How can a small helical protein hold a surface where oily and aromatic side chains lie among charged groups and exposed backbone? It has to cover the nonpolar parts without stranding the polar ones. The target here is a SEC7 domain-containing protein from Gossypium, and the binder is an 87-residue minibinder.

Target sequence: MELSLIKGGSLFNRKPSKGIEFLINTKKVGNSLEEVAAFLKNNTAGLSETVIGDYLGEREEFALRVMHTYVDSFNFKSMDFGEAIRFFLRGFRLPGEHRK

Starting binder: ERRVNYEELMYQIMKILEEIIDEEDSKENKEQKKEVRRKLGDIFRRADDKQEFIKRILRLIFELRRSPSEPDRRLLRRILKILREVW

Folding the sequences together gives this model.
């Protein structure tokens, strides 16, 4: 795993918007909504599922657009719907909730 | 084998929304939630909207996640419980 990707994942887990900015600036993640959303969905950099949920809930314009793109990337017509929903909900841990 | 019962999901979500609206003591928050209820109902009634209905619920979950409001946290917990139990 490349050093920039490791640093970007660690920064994301502390300050998600800064992590995304760093990964885009170092060209580890493309700067389009689709590329950022795919990065979060595939989670190849050790991103915290809770922090992914926090980022997707931010009111900042770019993060808001990423959230819409992220949700739209799920095709509930052609997938096992239960699997898709369970995958989606894995990033939604509330304080005090444990992994299922 | 497994089928999503969208009508039951809609009914349960709308019931929870009405309960939370009745408990809200803020006029602004009541109006906000009434608008959410209206939009969800409108999306549900469209012929090709079942996927859009689910996606709107998922976007609502993200919106509620950031809220410090206790009624919003109760709404979020109840929606998540329904989704986990249905599937």
């Amino acid at each position: 795993m490349e050093l920039s990707l490791i640093k970007g994942g660690s920064l994301f887990n502390r300050k998600p918007s800064k992590g995304i900015e760093f990964l885009i600036n170092t060209k580890k993640v493309g700067n389009s909504l689709e590329e950022v959303a795919a990065f979060l969905k595939n989670n190849t950099a050790g991103l915290s599922e809770t922090v992914i949920g926090d980022y997707l809930g931010e009111r900042e314009e770019f993060a808001l657009r990423v959230m819409h793109t992220y949700v739209d990337s799920f095709n509930f017509k052609s997938m096992d719907f239960g699997e898709a929903i369970r995958f989606f909900l894995r990033g939604f841990r509330l304080p005090g909730e444990h992994r299922k | 084998e497994r089928r999503v019962n969208y009508e039951e999901l809609m009914y349960q979500i709308m019931k929870i929304l009405e309960e939370i609206i009745d408990e809200e003591d803020s006029k602004e928050n009541k109006e906000q939630k009434k608008e959410v209820r209206r939009k969800l109902g409108d999306i549900f009634r469209r012929a090709d909207d079942k996927q859009e209905f689910i996606k709107r619920i998922l976007r609502l979950i993200f919106e509620l996640r950031r809220s410090p409001s206790e009624p919003d946290r109760r709404l979020l917990r109840r929606i998540l419980k329904i989704l986990r139990e249905v599937w």

Nothing here was measured: structures and outcomes alike are computed. Each candidate adds mutations to the template, the best design so far. Mutated positions belong to the binder, and target residues are labelled as such.

## Candidate 1

Binder K50 and P68 have no steady target contact. If K50→N + P68→R were built, would it be expected to beat the template?

Prediction: Probably not; it would fall short. No reliable bound structure emerges, so the cause is unclear.

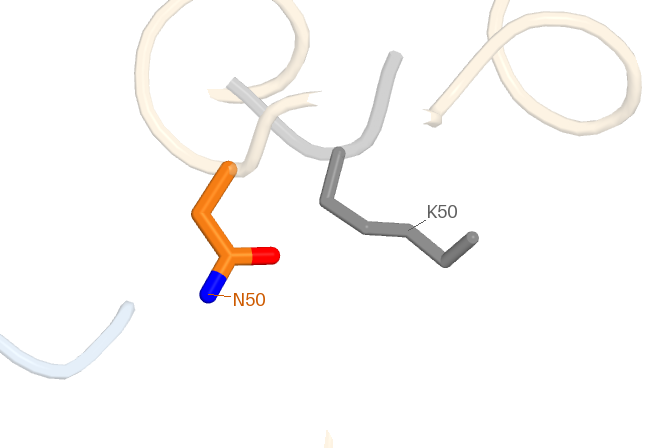
K50→N, with no target residue near enough to draw; close-ups show old side chains in gray, new ones in orange and target residues in blue. These views use one predicted model apiece and draw its polar contacts as dashes; only those that persist from model to model count as bonds in the text.

## Candidate 2

Binder V4 touches target F81, L40 has no lasting contact, and Q51 rests on target F76, hydrogen-bonding to its backbone. With V4→I + L40→Y + Q51→D, does predicted binding go down?

Prediction: No, it holds steady. I4 and D51 preserve the old contacts, D51 adds target K77, and Y40 stays unengaged. Backbone hydrogen bonds gained and lost elsewhere may cancel.

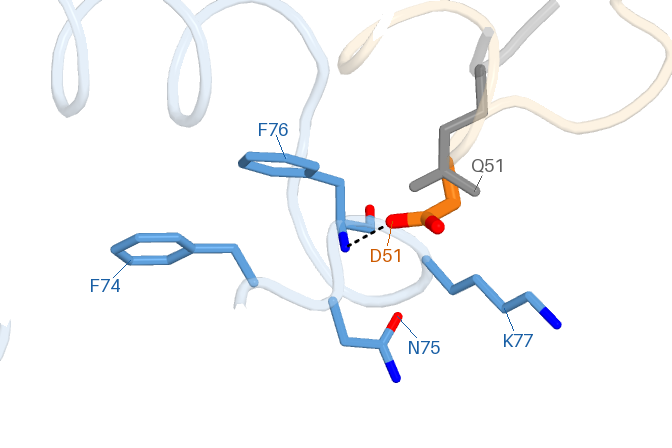
Q51→D beside target F74, N75, F76 and K77.

## Candidate 3

On helix 3, binder R59 lies against target M67, H68 and V71, while F62 sits among target L56, M67, Y70, V71, F88 and F92. Binder R65 forms a salt bridge with target D54 and hydrogen bonds to nearby backbone. Say whether R59→H + F62→Y + R65→W raises modelled binding.

Prediction: It doesn't; it lowers it, and the complex is too uncertain to read. Burying a hydroxyl at 62 or losing the charge at 65 could be responsible.

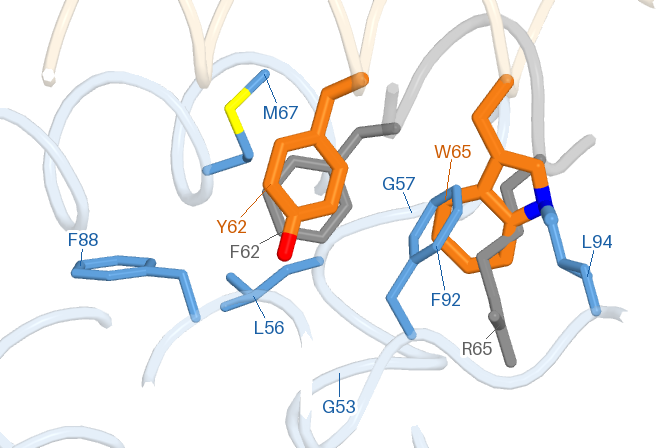
R65→W and F62→Y near target G53, L56, M67, F88 and F92.

## Candidate 4

Binder F53 has no stable contact, R59 lies on target M67, H68 and V71, and E63 grazes the target's own R59. Which direction does computed binding move with F53→L + R59→K + E63→W?

Prediction: Upward, and this becomes the template. L53 remains unengaged, K59 adds a salt bridge to target D72, and W63 lies against target R59, with a backbone hydrogen bond. Binder R66 also pairs with target E58. Better charge pairing and tryptophan's broad face may both help.

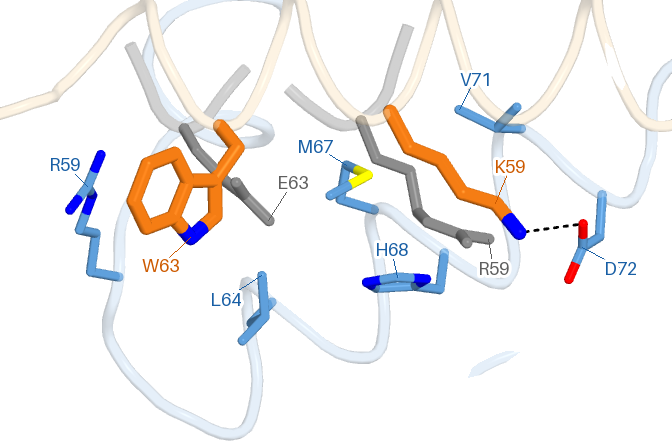
R59→K and E63→W with target R59, L64, H68 and D72.

## Candidate 5

Binder V4 now lacks a steady contact, W63 leans on target R59, and W87 covers target F81 and G82. Does V4→I + W63→E + W87→V hurt predicted binding?

Prediction: Yes, it hurts. I4 reaches target F81, but V87 leaves it for target I85, E63 only brushes the target, and binder R66 loses its salt bridge. Removing both large rings plausibly uncovers too much surface.

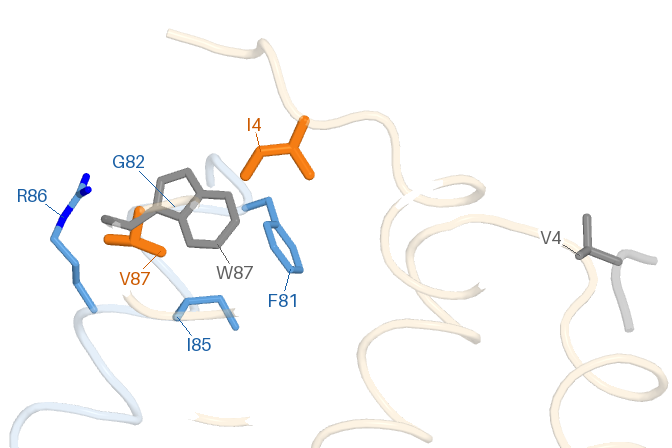
W87→V and V4→I near target F81, G82, I85 and R86.

## Candidate 6

Binder L40 has no regular partner, while K59 lies on target M67, H68 and V71 and pairs with target D72. Would L40→V + K59→Y weaken the modelled grip?

Prediction: No, it would improve it, and both mutations join the template. V40 meets target F81, and Y59 keeps the packing while hydrogen-bonding to target D72. Either could explain the gain.

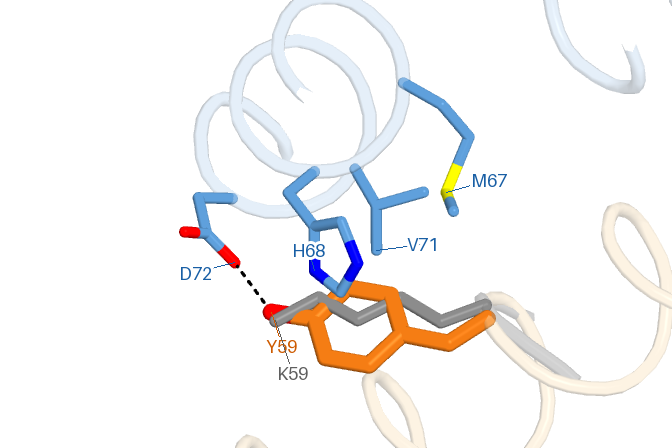
K59→Y beside target M67, H68, V71 and D72.

## Candidate 7

Binder I54 nestles against target F76, F81 and A84. Binder R77 touches target L94 and hydrogen-bonds to the backbone of target P95. Should I54→V + R77→N outdo the template?

Prediction: Probably not; it would bind less well. V54 loses target F81 and N77 has no steady contact, suggesting that the shorter side chains lack reach.

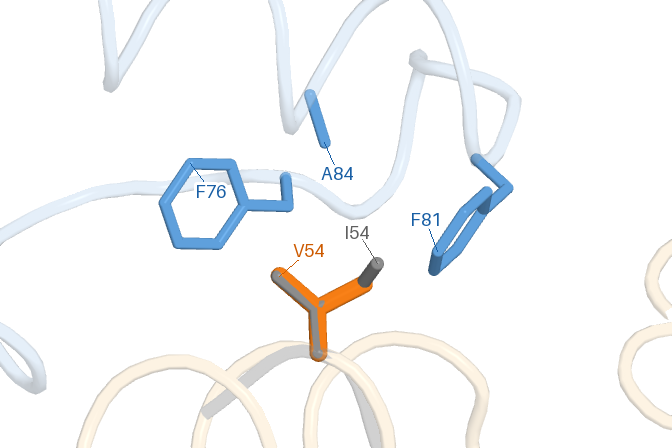
I54→V among target F76, F81 and A84.

## Candidate 8

Binder F44 presses on target D80 and F81. Binder W87 covers target F81 and G82, with a backbone hydrogen bond to target R86. Does predicted binding fall with F44→I + W87→V?

Prediction: Yes, it drops. I44 disengages, V87 touches only target R86, and binder V40 loses target F81. The aromatic cover around that residue seems to come apart.

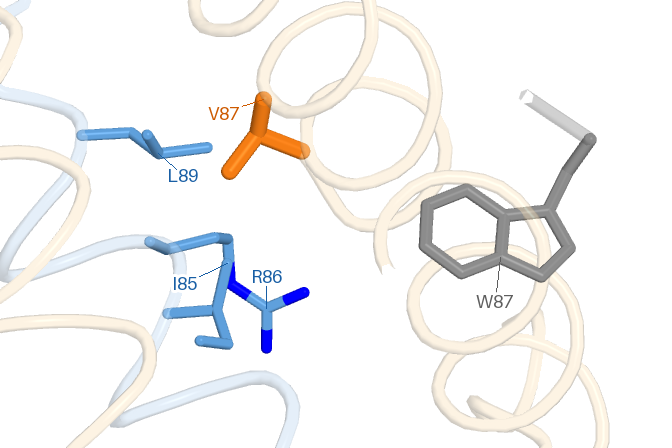
W87→V near target I85, R86 and L89, with the old binder laid onto the new pose.

## Candidate 9

Binder W87, the last residue in the chain, contacts target F81, G82 and R86. Say whether W87→V alone raises computed binding.

Prediction: It doesn't; it lowers it sharply. V87 still touches target F81 and G82, but the bond to target R86 goes, and binder V40 and F44 each lose a contact. Tryptophan's bulk may help seat its neighbours.

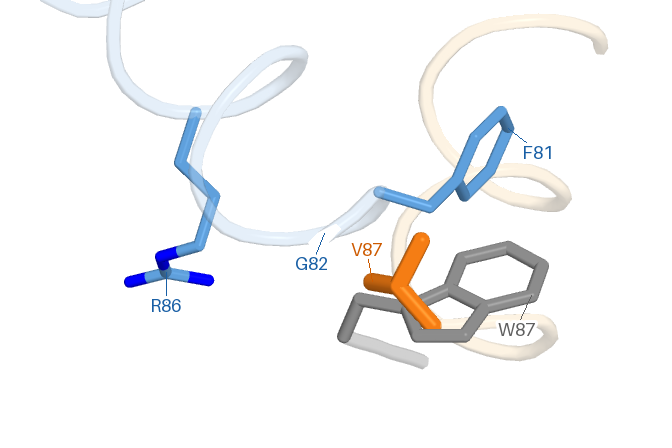
W87→V beside target F81, G82 and R86.

## Candidate 10

Binder L9, in helix 1, makes no lasting target contact. Which way does modelled binding move with L9→G?

Prediction: Upward, so G9 enters the template. It has no steady contact either, and glycine usually destabilizes helices, which leaves the gain unexplained.

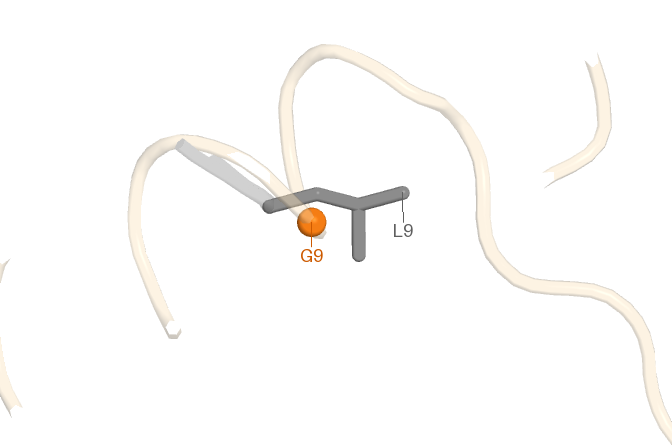
L9→G, with no target residue within drawing range.

## Candidate 11

Binder Y59 lies on target M67, H68 and V71 and bonds to target D72, while W87 covers target F81 and G82. Does Y59→K + W87→V harm predicted binding?

Prediction: Yes, it does. K59 keeps the packing and forms a salt bridge, but V87 only skims the target, and binder I13 and I57 leave target F81. Given candidate 9, valine is the likelier cause.

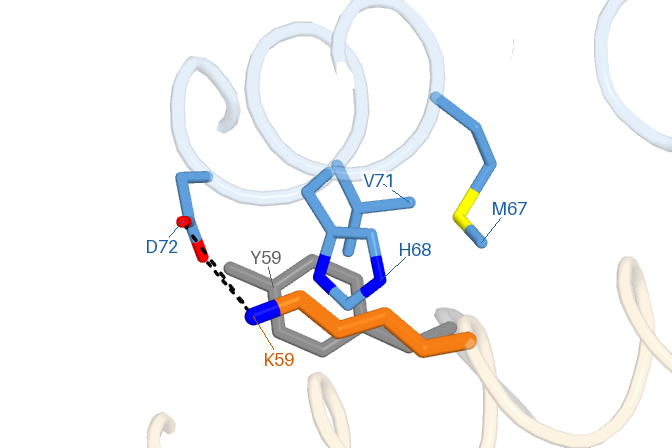
Y59→K against target M67, H68, V71 and D72.

## Candidate 12

Binder K50, in helix 3, has no steady target partner. Would K50→N alone loosen the computed grip?

Prediction: Yes, it would weaken it greatly. N50 is also unengaged, while binder I13 loses target F81 and F44 loses target D80. The effect looks indirect, perhaps because asparagine suits helices less well than lysine.

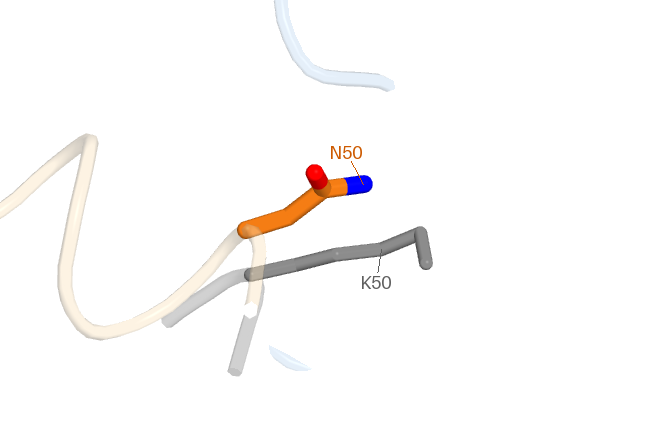
K50→N, with no target residue close enough to show.

## Candidate 13

Binder Y59 contacts target M67, H68, V71 and D72, V86 has no regular contact, and W87 meets target F81, G82 and R86. Would Y59→K + V86→L + W87→V be expected to beat the template?

Prediction: Probably not; it would fall far short. K59 pairs with target D72, L86 stays unengaged, and V87 shifts toward target I85. Binder I13 and V40 lose target F81, and new contacts from Y6 and Q51 apparently cannot compensate.

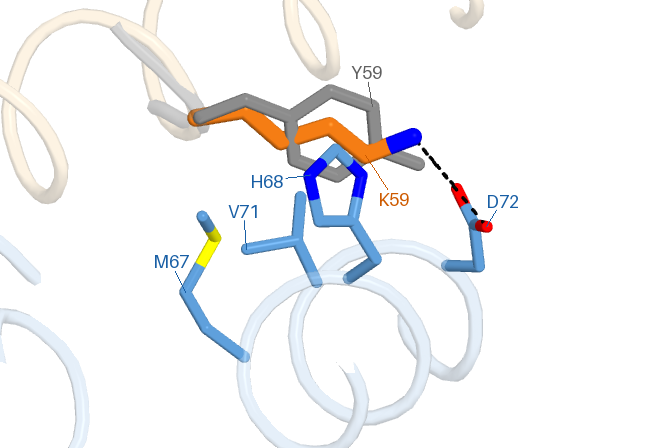
Y59→K alongside target M67, H68, V71 and D72.

## Candidate 14

Binder R65 pairs with target D54 and hydrogen-bonds to the backbone of target T50, G53 and R93. With R65→K, does modelled binding go down?

Prediction: Yes, it drops. K65 keeps the salt bridge and the bond to target G53 but loses the other backbone bonds. Charge alone seems insufficient: arginine's forked tip can serve several acceptors spread over a wider area.

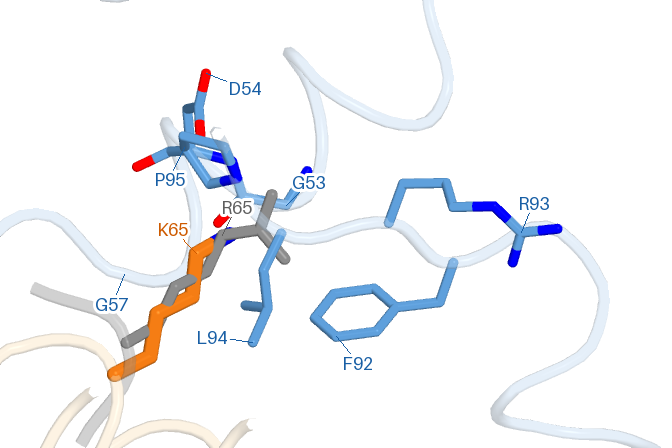
R65→K near target G53, D54, F92, R93 and L94.

## Candidate 15

Binder Y59 rests on target M67, H68 and V71 and hydrogen-bonds to target D72. Say whether Y59→K by itself raises predicted binding.

Prediction: It doesn't; binding is flat, and Y59 stays. K59 offers similar packing and a salt bridge to target D72, so either residue seems adequate. This hints that V40 mattered in candidate 6, although the template has since changed.

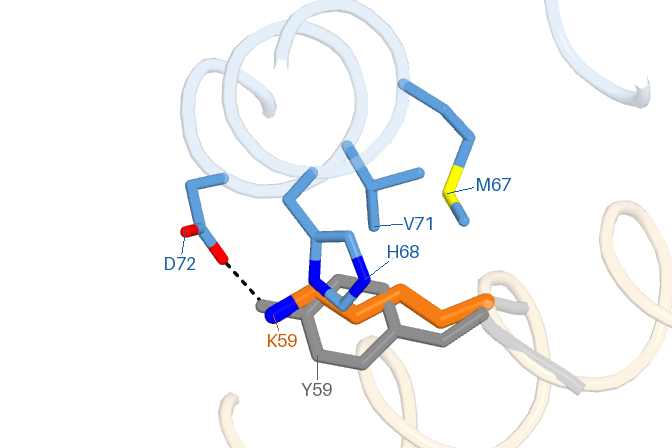
Y59→K next to target M67, H68, V71 and D72.

## Candidate 16

Binder K50 lacks a stable contact, and W87 meets target F81, G82 and R86. Where does computed binding go with K50→N + W87→V?

Prediction: Steeply downward. N50 stays unengaged, V87 touches only target I85, and binder I13, V40 and F44 lose contacts around target D80 and F81. Each mutation is damaging alone, so both probably contribute.

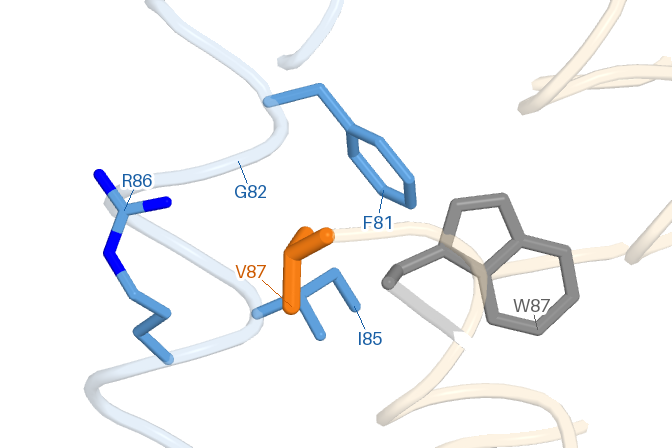
W87→V near target F81, G82, I85 and R86.

## Candidate 17

On helix 4, binder L76 touches target L94, and L80 touches target F92 and L94. Does L76→F + L80→F hurt predicted binding?

Prediction: No, it helps, and both are carried forward. F76 has no steady contact, but F80 extends to target L89 while keeping its old partners. The larger ring may fill this oily patch well enough to offset contacts lost by binder I61 and R65, though neither mutation is tested alone.

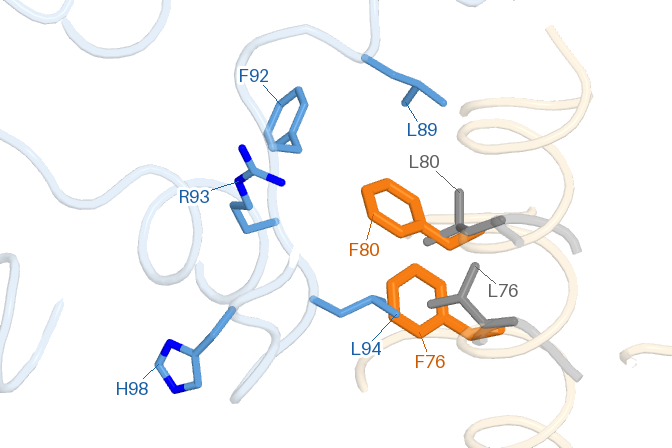
L80→F and L76→F by target L89, F92 and L94.

## Candidate 18

Binder E1 has no lasting contact, and I54 sits against target F76, F81 and A84. Would E1→N + I54→V weaken the modelled grip?

Prediction: Yes, severely. N1 is unengaged and V54 keeps the same partners, while binder Q51 loses its hydrogen bond to target N75. Valine may fit more loosely, but the contacts hardly account for so large a drop.

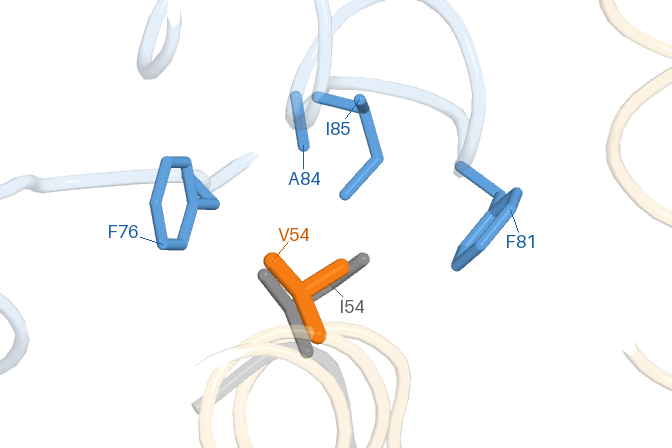
I54→V among target F76, F81, A84 and I85.

## What the target asks for

The best design is candidate 17, carrying L9→G + L40→V + F53→L + R59→Y + E63→W + L76→F + L80→F. It is predicted to bind far better than the start, with a confidently modelled interface.

Final binder: ERRVNYEEGMYQIMKILEEIIDEEDSKENKEQKKEVRRKVGDIFRRADDKQELIKRILYLIFWLRRSPSEPDRRLFRRIFKILREVW

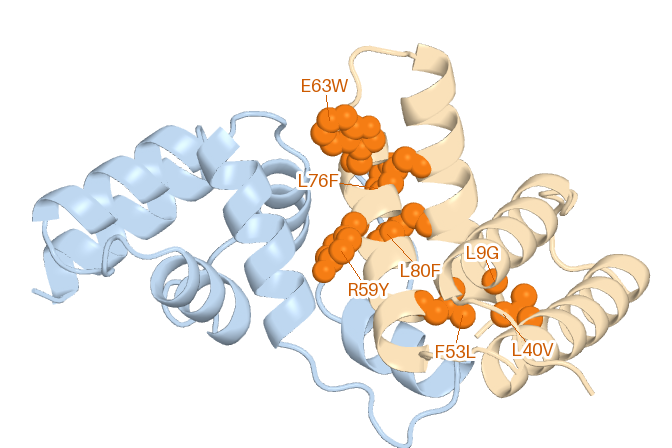
The final complex, with the target pale blue, the binder pale orange and side chains that differ from the start as orange spheres.

The predictions favor a nonpolar centre on binder helix 3, with I54, L58 and F62 covering target V71, F76, F88 and F92. They also favor enclosing target F81 with binder I13, V40, F44, I57, L83 and especially W87. The best design places further aromatic rings at binder 63, against target R59 and L64, and at 80, against target L89, F92 and L94.

At the polar rim, they favor arginine at binder 65 for target D54 and the nearby backbone, with binder R66 facing target E58. Binder position 59 accepts tyrosine or lysine, each able to lie across target M67, H68 and V71 and reach D72.

The predictions disfavor valine at binder 87, lysine at 65 and asparagine at 50, even though that last position has no steady target contact. Valine at 54 and isoleucine at 44 are also suspect, but appear only alongside other mutations.